# Designing a minibinder against a bacterial secondary thiamine-phosphate synthase enzyme

The target is a bacterial secondary thiamine-phosphate synthase enzyme.

Target sequence: MVVQTDQRMELVDLTLQVMELVRRFNIREGLVSLWSMHTTCSLFINEFQTALLSDIRRFLEQTVARDAEWMHNDPNHSDCDRMNADSHLRALLLGHNLTLQVSGGEVVLGQWQRILMAELDGPRARSLRIQIFGIS

Starting binder sequence: GDDDDDDDRRLVAERFERAAGLADEIAADDGDVVSYKVERDDNRVTVTVTVKDDDGEVTVTIDVFANDDGNAIFIDLELEN

Here is the predicted structure of the unmutated complex.
């Protein structure tokens, strides 16, 4: 799955796309593994609601300041030229993979749970590897 | 039913159709199909689609495995750019 992003920090709801894969392959019971192929692109479960998305952004910005003296941003200590230490550290807080359960042919989610991807160093094309193991 | 051979063949055909359907959907969205390959074994179907767009070639691989009884499935989706 490739997701094109348009902003440096952006939250994307993948819930319907993941549900469609389970339906397409008629998985009745099993597991779905989502794996971000990028160190600055995260996967997590939360509510997808405008005010909360703003709070998540603010939480990440306040917890990991972009303008702090990160050694990964220092050319004397790192060969990375993206100036993106904040993106890496924010990704560390959110995680890079999810395992979802399938029961009765449906992805198991609570009423307010959505499958979210965080772009933390965009805009970029982001690749997710998807594995489904189950009984059809 | 009771006849495992018929059930196995039906399940393989269903997996092929679903993998091929997903590959066709990706190809229709992304431009010109450069190659389309289906490989089959008793318990495995692999569909590989390469499409060409303005940015280069994208290859989609869909692997579908089944156990010997045909009722447990492993599906692996990979895109290479």
């Amino acid at each position: 799955m490739v997701v094109q992003t348009d902003q440096r920090m952006e939250l994307v709801d993948l819930t319907l796309q993941v549900m469609e894969l389970v339906r397409r392959f008629n998985i009745r019971e099993g597991l779905v593994s989502l794996w971000s192929m990028h160190t600055t692109c995260s996967l997590f479960i939360n509510e997808f609601q405008t005010a909360l998305l703003s709070d998540i952004r603010r939480f990440l910005e306040q917890t990991v300041a972009r303008d702090a003296e990160w050694m990964h941003n220092d050319p004397n200590h790192s060969d990375c030229d993206r100036m993106n230490a904040d993106s890496h550290l924010r990704a560390l807080l959110l995680g890079h993979n999810l395992t979802l359960q399938v029961s009765g042919g449906e992805v198991v989610l609570g009423q307010w749970q959505r499958i979210l991807m965080a772009e933390l160093d965009g805009p970029r094309a982001r690749s997710l590897r998807i594995q489904i193991f189950g009984i059809s | 039913g009771d006849d495992d051979d018929d059930d196995d063949r039906r399940l393989v055909a269903e997996r092929f159709e679903r993998a091929a359907g997903l590959a066709d959907e990706i190809a229709a969205d992304d431009g010109d199909v450069v190659s389309y390959k289906v490989e089959r074994d008793d318990n495995r179907v692999t569909v590989t689609v390469t499409v060409k767009d303005d940015d280069g070639e994208v290859t989609v691989t869909i692997d579908v495995f089944a156990n010997d009884d045909g009722n447990a499935i492993f599906i692996d989706l990979e895109l290479e750019n």

Every structure here is computed, and every verdict on binding is a prediction drawn from a modelled interface rather than a measurement.

## E25K, L77H and L79F

The first mutant changes binder E25, in the helix, and L77 and L79, in the fourth strand. The starting design has no reliable placement on the target, so none of them has known contacts.

The combination is expected to hurt. The mutant also fails to settle into a trustworthy position, leaving no structural explanation. We keep the starting design.

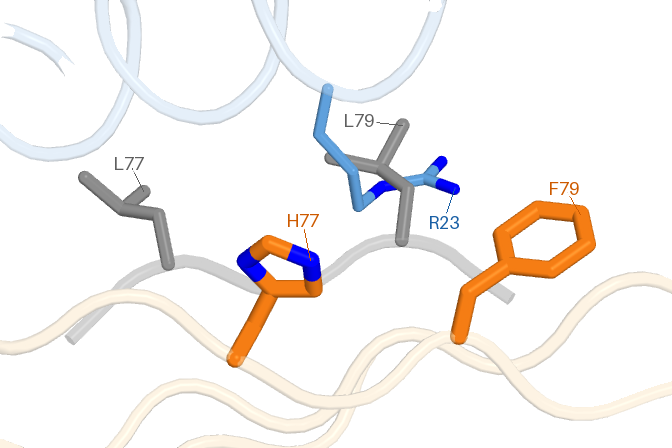
L77H and L79F near target R23, with the old binder overlaid on the new pose, old side chains in gray, new ones in orange and target residues in blue. Throughout, dashed lines are the polar contacts of just the one model drawn; the text counts only contacts that most of the models share.

## A72I

This substitution enlarges binder A72, near the start of the fourth strand, whose contacts are likewise unknown.

The modelled interface improves, making this the best design so far. The binder now has a credible placement, with I72 resting against target F133. Isoleucine favors strands and offers more nonpolar surface than alanine, and either property may help the binder dock.

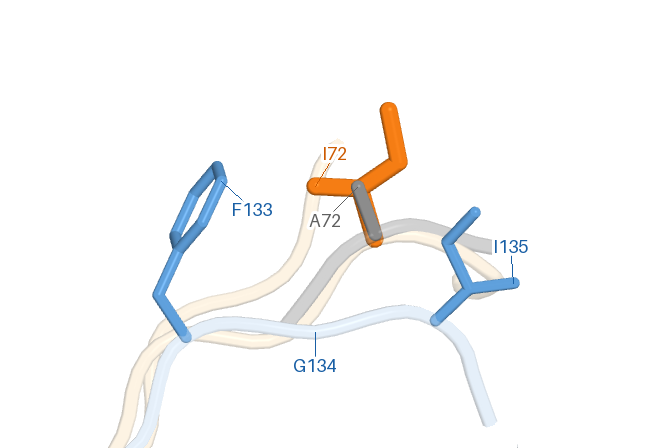
A72I with target F133, G134 and I135.

## D76N

Further along that strand, binder D76 forms a salt bridge with target R129 and lies against Q131. Asparagine has a similar shape but no charge.

Predicted binding is essentially unchanged, and D76 stays. N76 hydrogen bonds to target R129 and Q131, which suggests that a neutral polar group can stand in for the charge here.

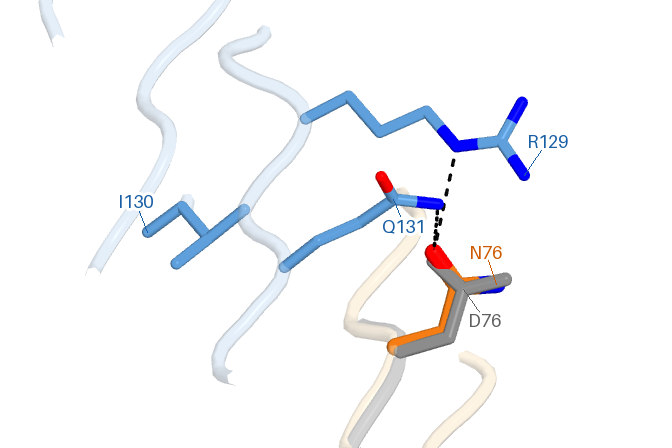
D76N with target R129, I130 and Q131.

## L79V

Binder L79, near the far end of the strand, touches target V2. Valine shortens the side chain.

This substitution is predicted to improve binding and is carried forward. V79 meets target M1 as well as V2. A compact, strand-favoring residue probably nestles more easily against the target's N-terminus.

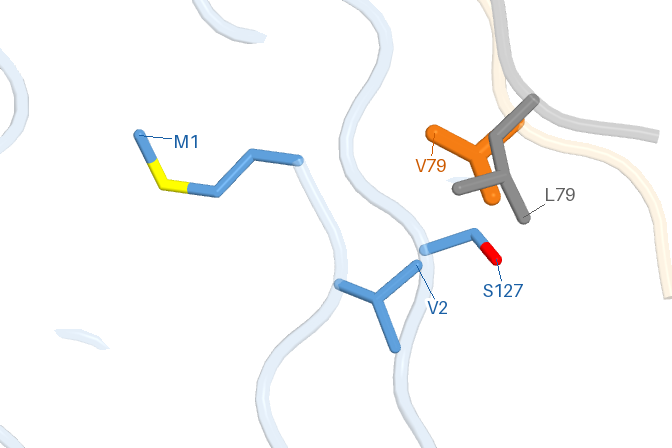
L79V with target M1, V2 and S127.

## L22I, E25D and E78A

In the binder's helix, L22 sits against target L21, R24 and F25, while E25 pairs with target R24. On the strand, binder E78 lies along target R129 and forms a salt bridge with it.

The modelled interface deteriorates, so the mutant is dropped. I22 no longer reaches target L21, and A78 touches R129 without the charge pairing, although D25 keeps its salt bridge. Binder R18 also leaves target F25, and I72 leaves F133. Looser helix packing could contribute, but no single substitution can be blamed.

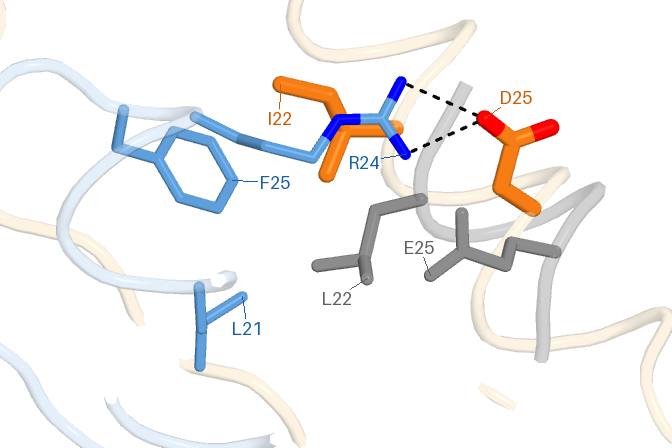
L22I and E25D with target L21, R24 and F25.

## I75V

Binder I75 presses against target F25 and I132, and its backbone hydrogen bonds to that of I132. Valine is one methylene group smaller.

The change is expected to hurt, and isoleucine stays. V75 keeps the same partners, but nearby contacts rearrange: binder I72 leaves target F133 and takes over from N71 in bonding to S136. Valine likely fills the nonpolar space between the target's helix and strand less completely.

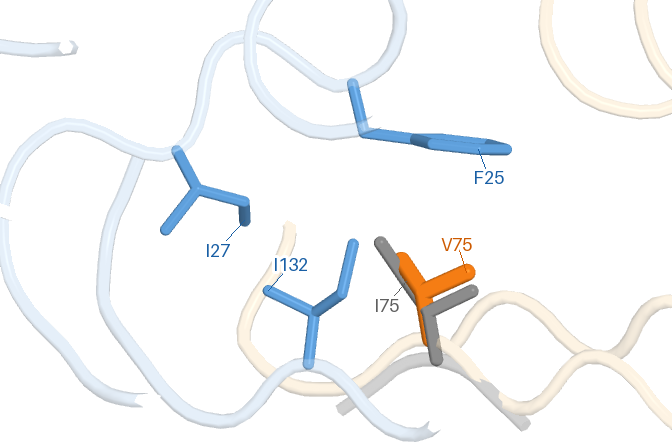
I75V with target F25, I27 and I132.

## V60H, N71R and E78L

Binder V60, in the third strand, has no lasting contact with the target. Loop residue N71 makes a backbone hydrogen bond with target S136, and E78 has its salt bridge to target R129.

Together these substitutions are predicted to improve binding, and all join the best design so far. H60 only grazes target V2, and R71 grazes S136, which now bonds to the backbone of binder I72. Binder V64 gains contact with target F25. L78 lies against target R129, plausibly along the nonpolar part of the arginine. Credit cannot be divided, but the salt bridge at 78 appears dispensable.

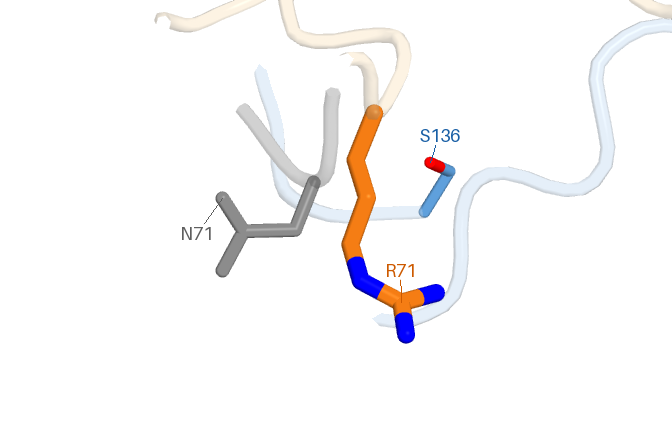
N71R with target S136.

## A19F, R71T and I75M

Binder A19, in the helix, only brushes target F25, as R71 does target S136. Binder I75 now contacts target F25, I27 and I132.

The modelled interface deteriorates sharply, and the mutant is discarded. F19 does gain packing against target F25, and T71 makes a backbone bond with S136. However, M75 loses target I27, and binder R18 comes away from F25. A bulky ring and a flexible methionine may disturb the fit around target F25, though their effects are not separated here.

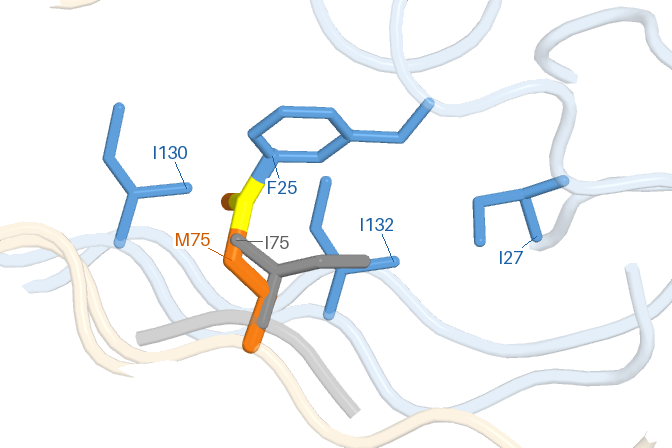
I75M with target F25, I27, I130 and I132.

## R18A

In the helix, binder R18 hydrogen bonds to the backbone of target R24 and leans on F25. Alanine cuts it back to a methyl group.

The substitution is expected to help, and we carry it forward. A18 fits against target R24 and F25. One turn away, binder R15 now hydrogen bonds to the backbone of target F25 and N26, and to S136. Removing the long side chain probably lets the helix sit closer and brings R15 within reach.

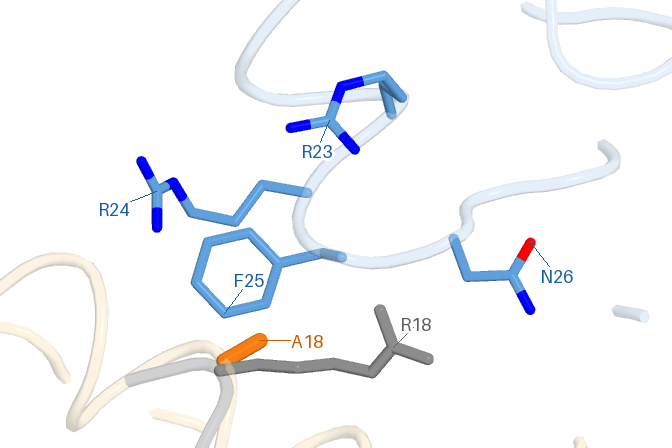
R18A with target R23, R24, F25 and N26.

## R15Y, A19Q and I75F

This mutant replaces binder R15, with its new hydrogen bonds, along with A19 at the edge of target F25 and I75 against target F25 and I132.

It is predicted to impair binding severely and is set aside. The binder no longer has a dependable placement, so new contacts cannot be read. Losing the arginine and forcing a ring into position 75 are both plausible causes.

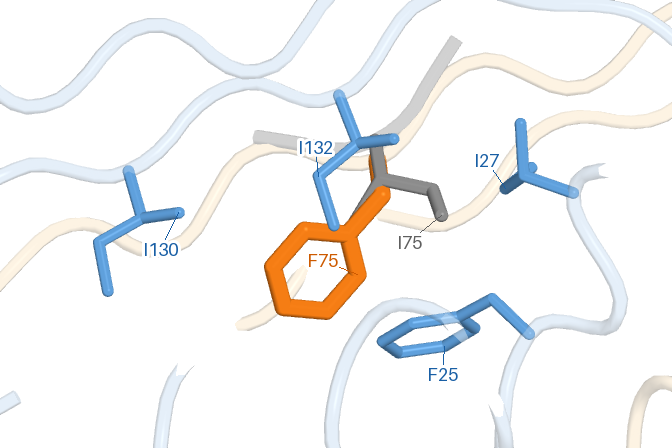
I75F with target F25, I27, I130 and I132.

## R15D

Here binder R15 changes alone. Its partners are target S136 and the backbone of target F25 and N26.

The modelled interface deteriorates, so R15 stays. D15 makes no lasting contact, and binder I73 slips off target I27 and G134. Arginine can reach out and donate hydrogen bonds to backbone carbonyls, whereas the short, negative aspartate cannot, which likely explains the loss.

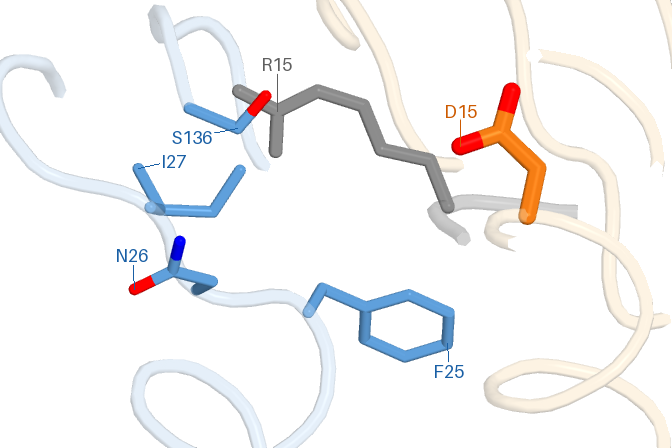
R15D with target F25, N26, I27 and S136.

## R71Y

In the best design so far, binder R71 shares a backbone hydrogen bond with target S136. Tyrosine puts an aromatic ring in this loop.

The change is expected to hurt and is not kept. Y71 only skims target S136, and binder R15 loses its hydrogen bonds to the target. The ring may shift the loop and neighboring helix, and new packing of binder I72 on target F25 and I27 apparently does not compensate.

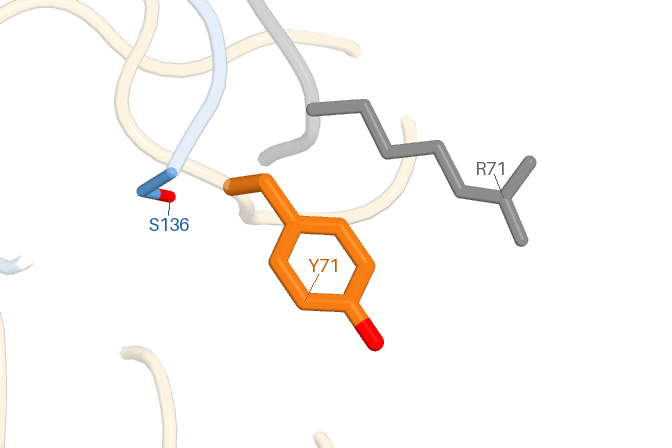
R71Y with target S136.

## L22F, R71E and I73V

Binder L22 currently contacts target R24 and F25, and R71 bonds to target S136. On the strand, binder I73 touches target I27 and G134 and pairs with the backbone of G134.

A large loss of binding is predicted, and the mutant is dropped. F22 meets target L21 and R24 but leaves F25, E71 scarcely reaches S136, and V73 retains only the backbone bond. Binder R15 also loses its hold on the target backbone. The larger residue at 22 might displace the helix, but the loop's charge reversal could matter too.

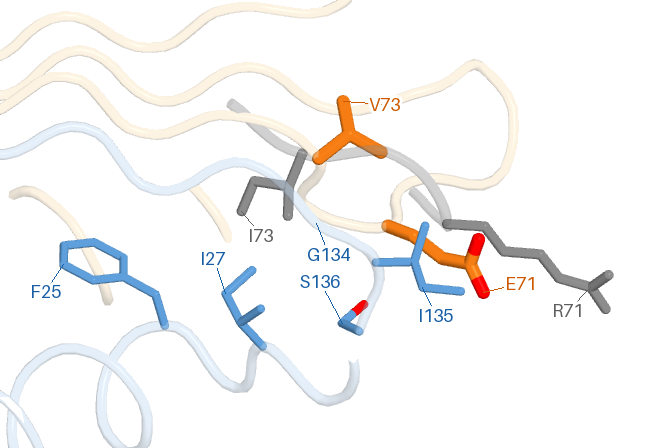
I73V and R71E with target F25, I27, G134, I135 and S136.

## A19I

Binder A19 makes only glancing contact with target F25. Isoleucine adds nonpolar bulk.

The modelled interface deteriorates, and alanine stays. I19 gets no better purchase on target F25, while the hydrogen bonds from binder R15 disappear. Larger residues may nudge the helix out of position, a reading consistent with the mutants carrying phenylalanine or glutamine here.

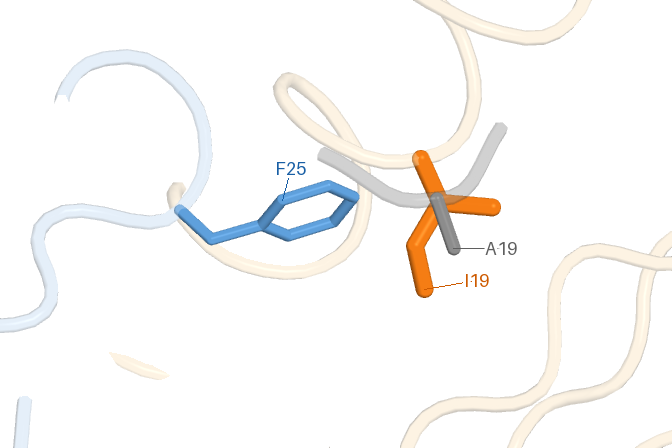
A19I with target F25.

## A18L

Binder A18 sits against target R24 and F25. Leucine is larger but still nonpolar.

This substitution is predicted to impair binding, so we keep A18. L18 touches only target F25, binder V64 loses that same residue, and binder R15 lets go of the target backbone. With alanine preferred over both arginine and leucine, small size seems to be what counts.

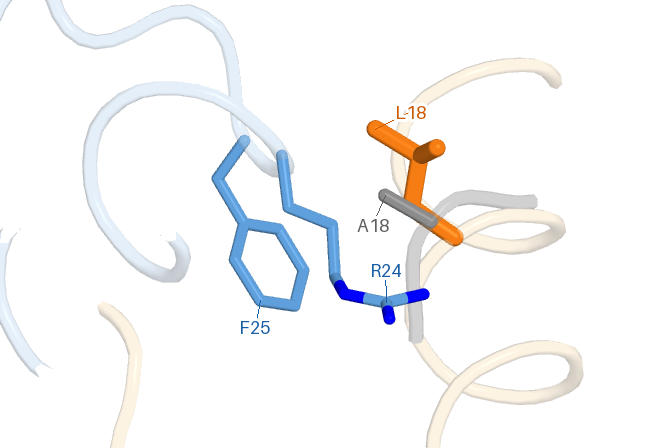
A18L with target R24 and F25.

## V79F

Binder V79 rests against target M1 and V2. Phenylalanine offers them a much larger side chain.

It is expected to hurt considerably, and valine stays. F79 keeps both partners, yet distant binder R15 loses its bonds to the target backbone. The local contacts do not explain the size of the loss. Since valine also outperforms leucine, bulk here may tilt the whole binder.

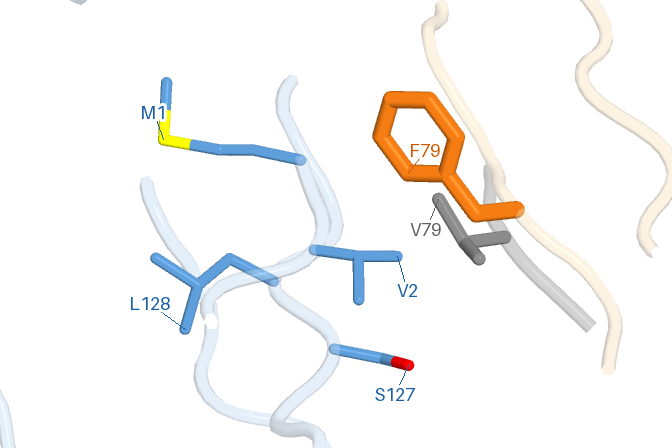
V79F with target M1, V2, S127 and L128.

## E25D, D30S and I73V

Binder E25 forms a salt bridge with target R24, while D30, later in the helix, has no lasting target contact. Binder I73 lies against target I27 and G134.

The modelled interface improves, and this becomes the best design so far. D25 keeps the salt bridge, and S30 stays clear of the target. V73 gives up target I27 but keeps its packing and backbone bond with G134, and binder L22 regains target L21. The contacts do not single out a cause. E25D and I73V each appeared in an unfavorable mutant earlier, a reminder that a combination's outcome need not apply to each member.

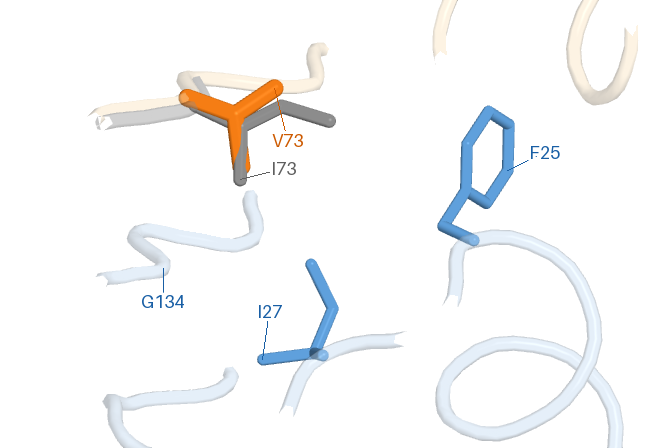
I73V with target F25, I27 and G134.

## T46V, D54N and I75V

Neither binder T46, in the second strand, nor D54, in a loop, steadily touches the target. Binder I75 still sits against target F25 and I132.

The mutant is predicted to impair binding and is not kept. V46 and N54 remain out of contact, and V75 keeps its partners, but binder R15 and R71 lose their hydrogen bonds to the target backbone. I75V is the likeliest cause, given its earlier result alone.

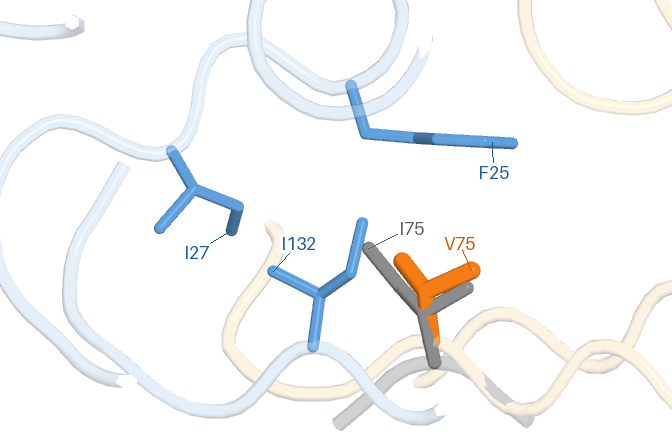
I75V with target F25, I27 and I132.

## What this target wants from a binder

The best design overall carries R18A, E25D, D30S, V60H, N71R, A72I, I73V, E78L and L79V. Its modelled interface is confidently placed and far better than that of the start.

Final binder sequence: GDDDDDDDRRLVAERFEAAAGLADDIAADSGDVVSYKVERDDNRVTVTVTVKDDDGEVTHTIDVFANDDGRIVFIDLLVEN

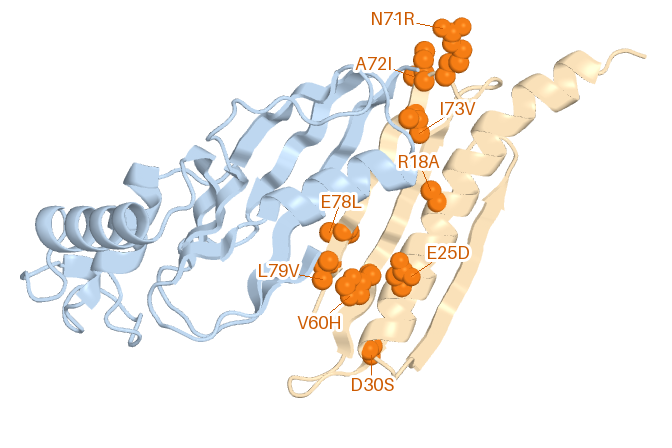
The final complex, with the target in pale blue, the binder in pale orange and side chains that differ from the start as orange spheres.

The predictions favor a binder strand that pairs with the target's C-terminal strand. Binder L77, I75 and V73 make backbone hydrogen bonds with target I130, I132 and G134, and loop residue R71 extends the pairing to S136. Isoleucine is preferred at 75, against target F25 and I132, and a compact valine at 79, against M1 and V2. Binder L77 also covers target L21, F74 covers Q131 and F133, and L78 lies along R129. Position 76 accepts aspartate or asparagine. Isoleucine at 72 helps establish the modelled pose, although it has no steady contact in the end.

The predictions also favor a helix held close to target L21, R24 and F25. That means alanine at binder positions 18 and 19, leucine at 22, and an arginine at 15 that can reach the backbone of target F25 and N26. Target R24 is met by the backbone of binder G21 and an acidic side chain at 25.

The changes to avoid, by these predictions, are added bulk at 18, 19 or 79, a smaller residue at 75, aspartate at 15 and tyrosine at 71. Many of these cost contacts elsewhere in the model, especially those of binder R15, so judge each side chain by how the whole binder sits as well as by what it touches.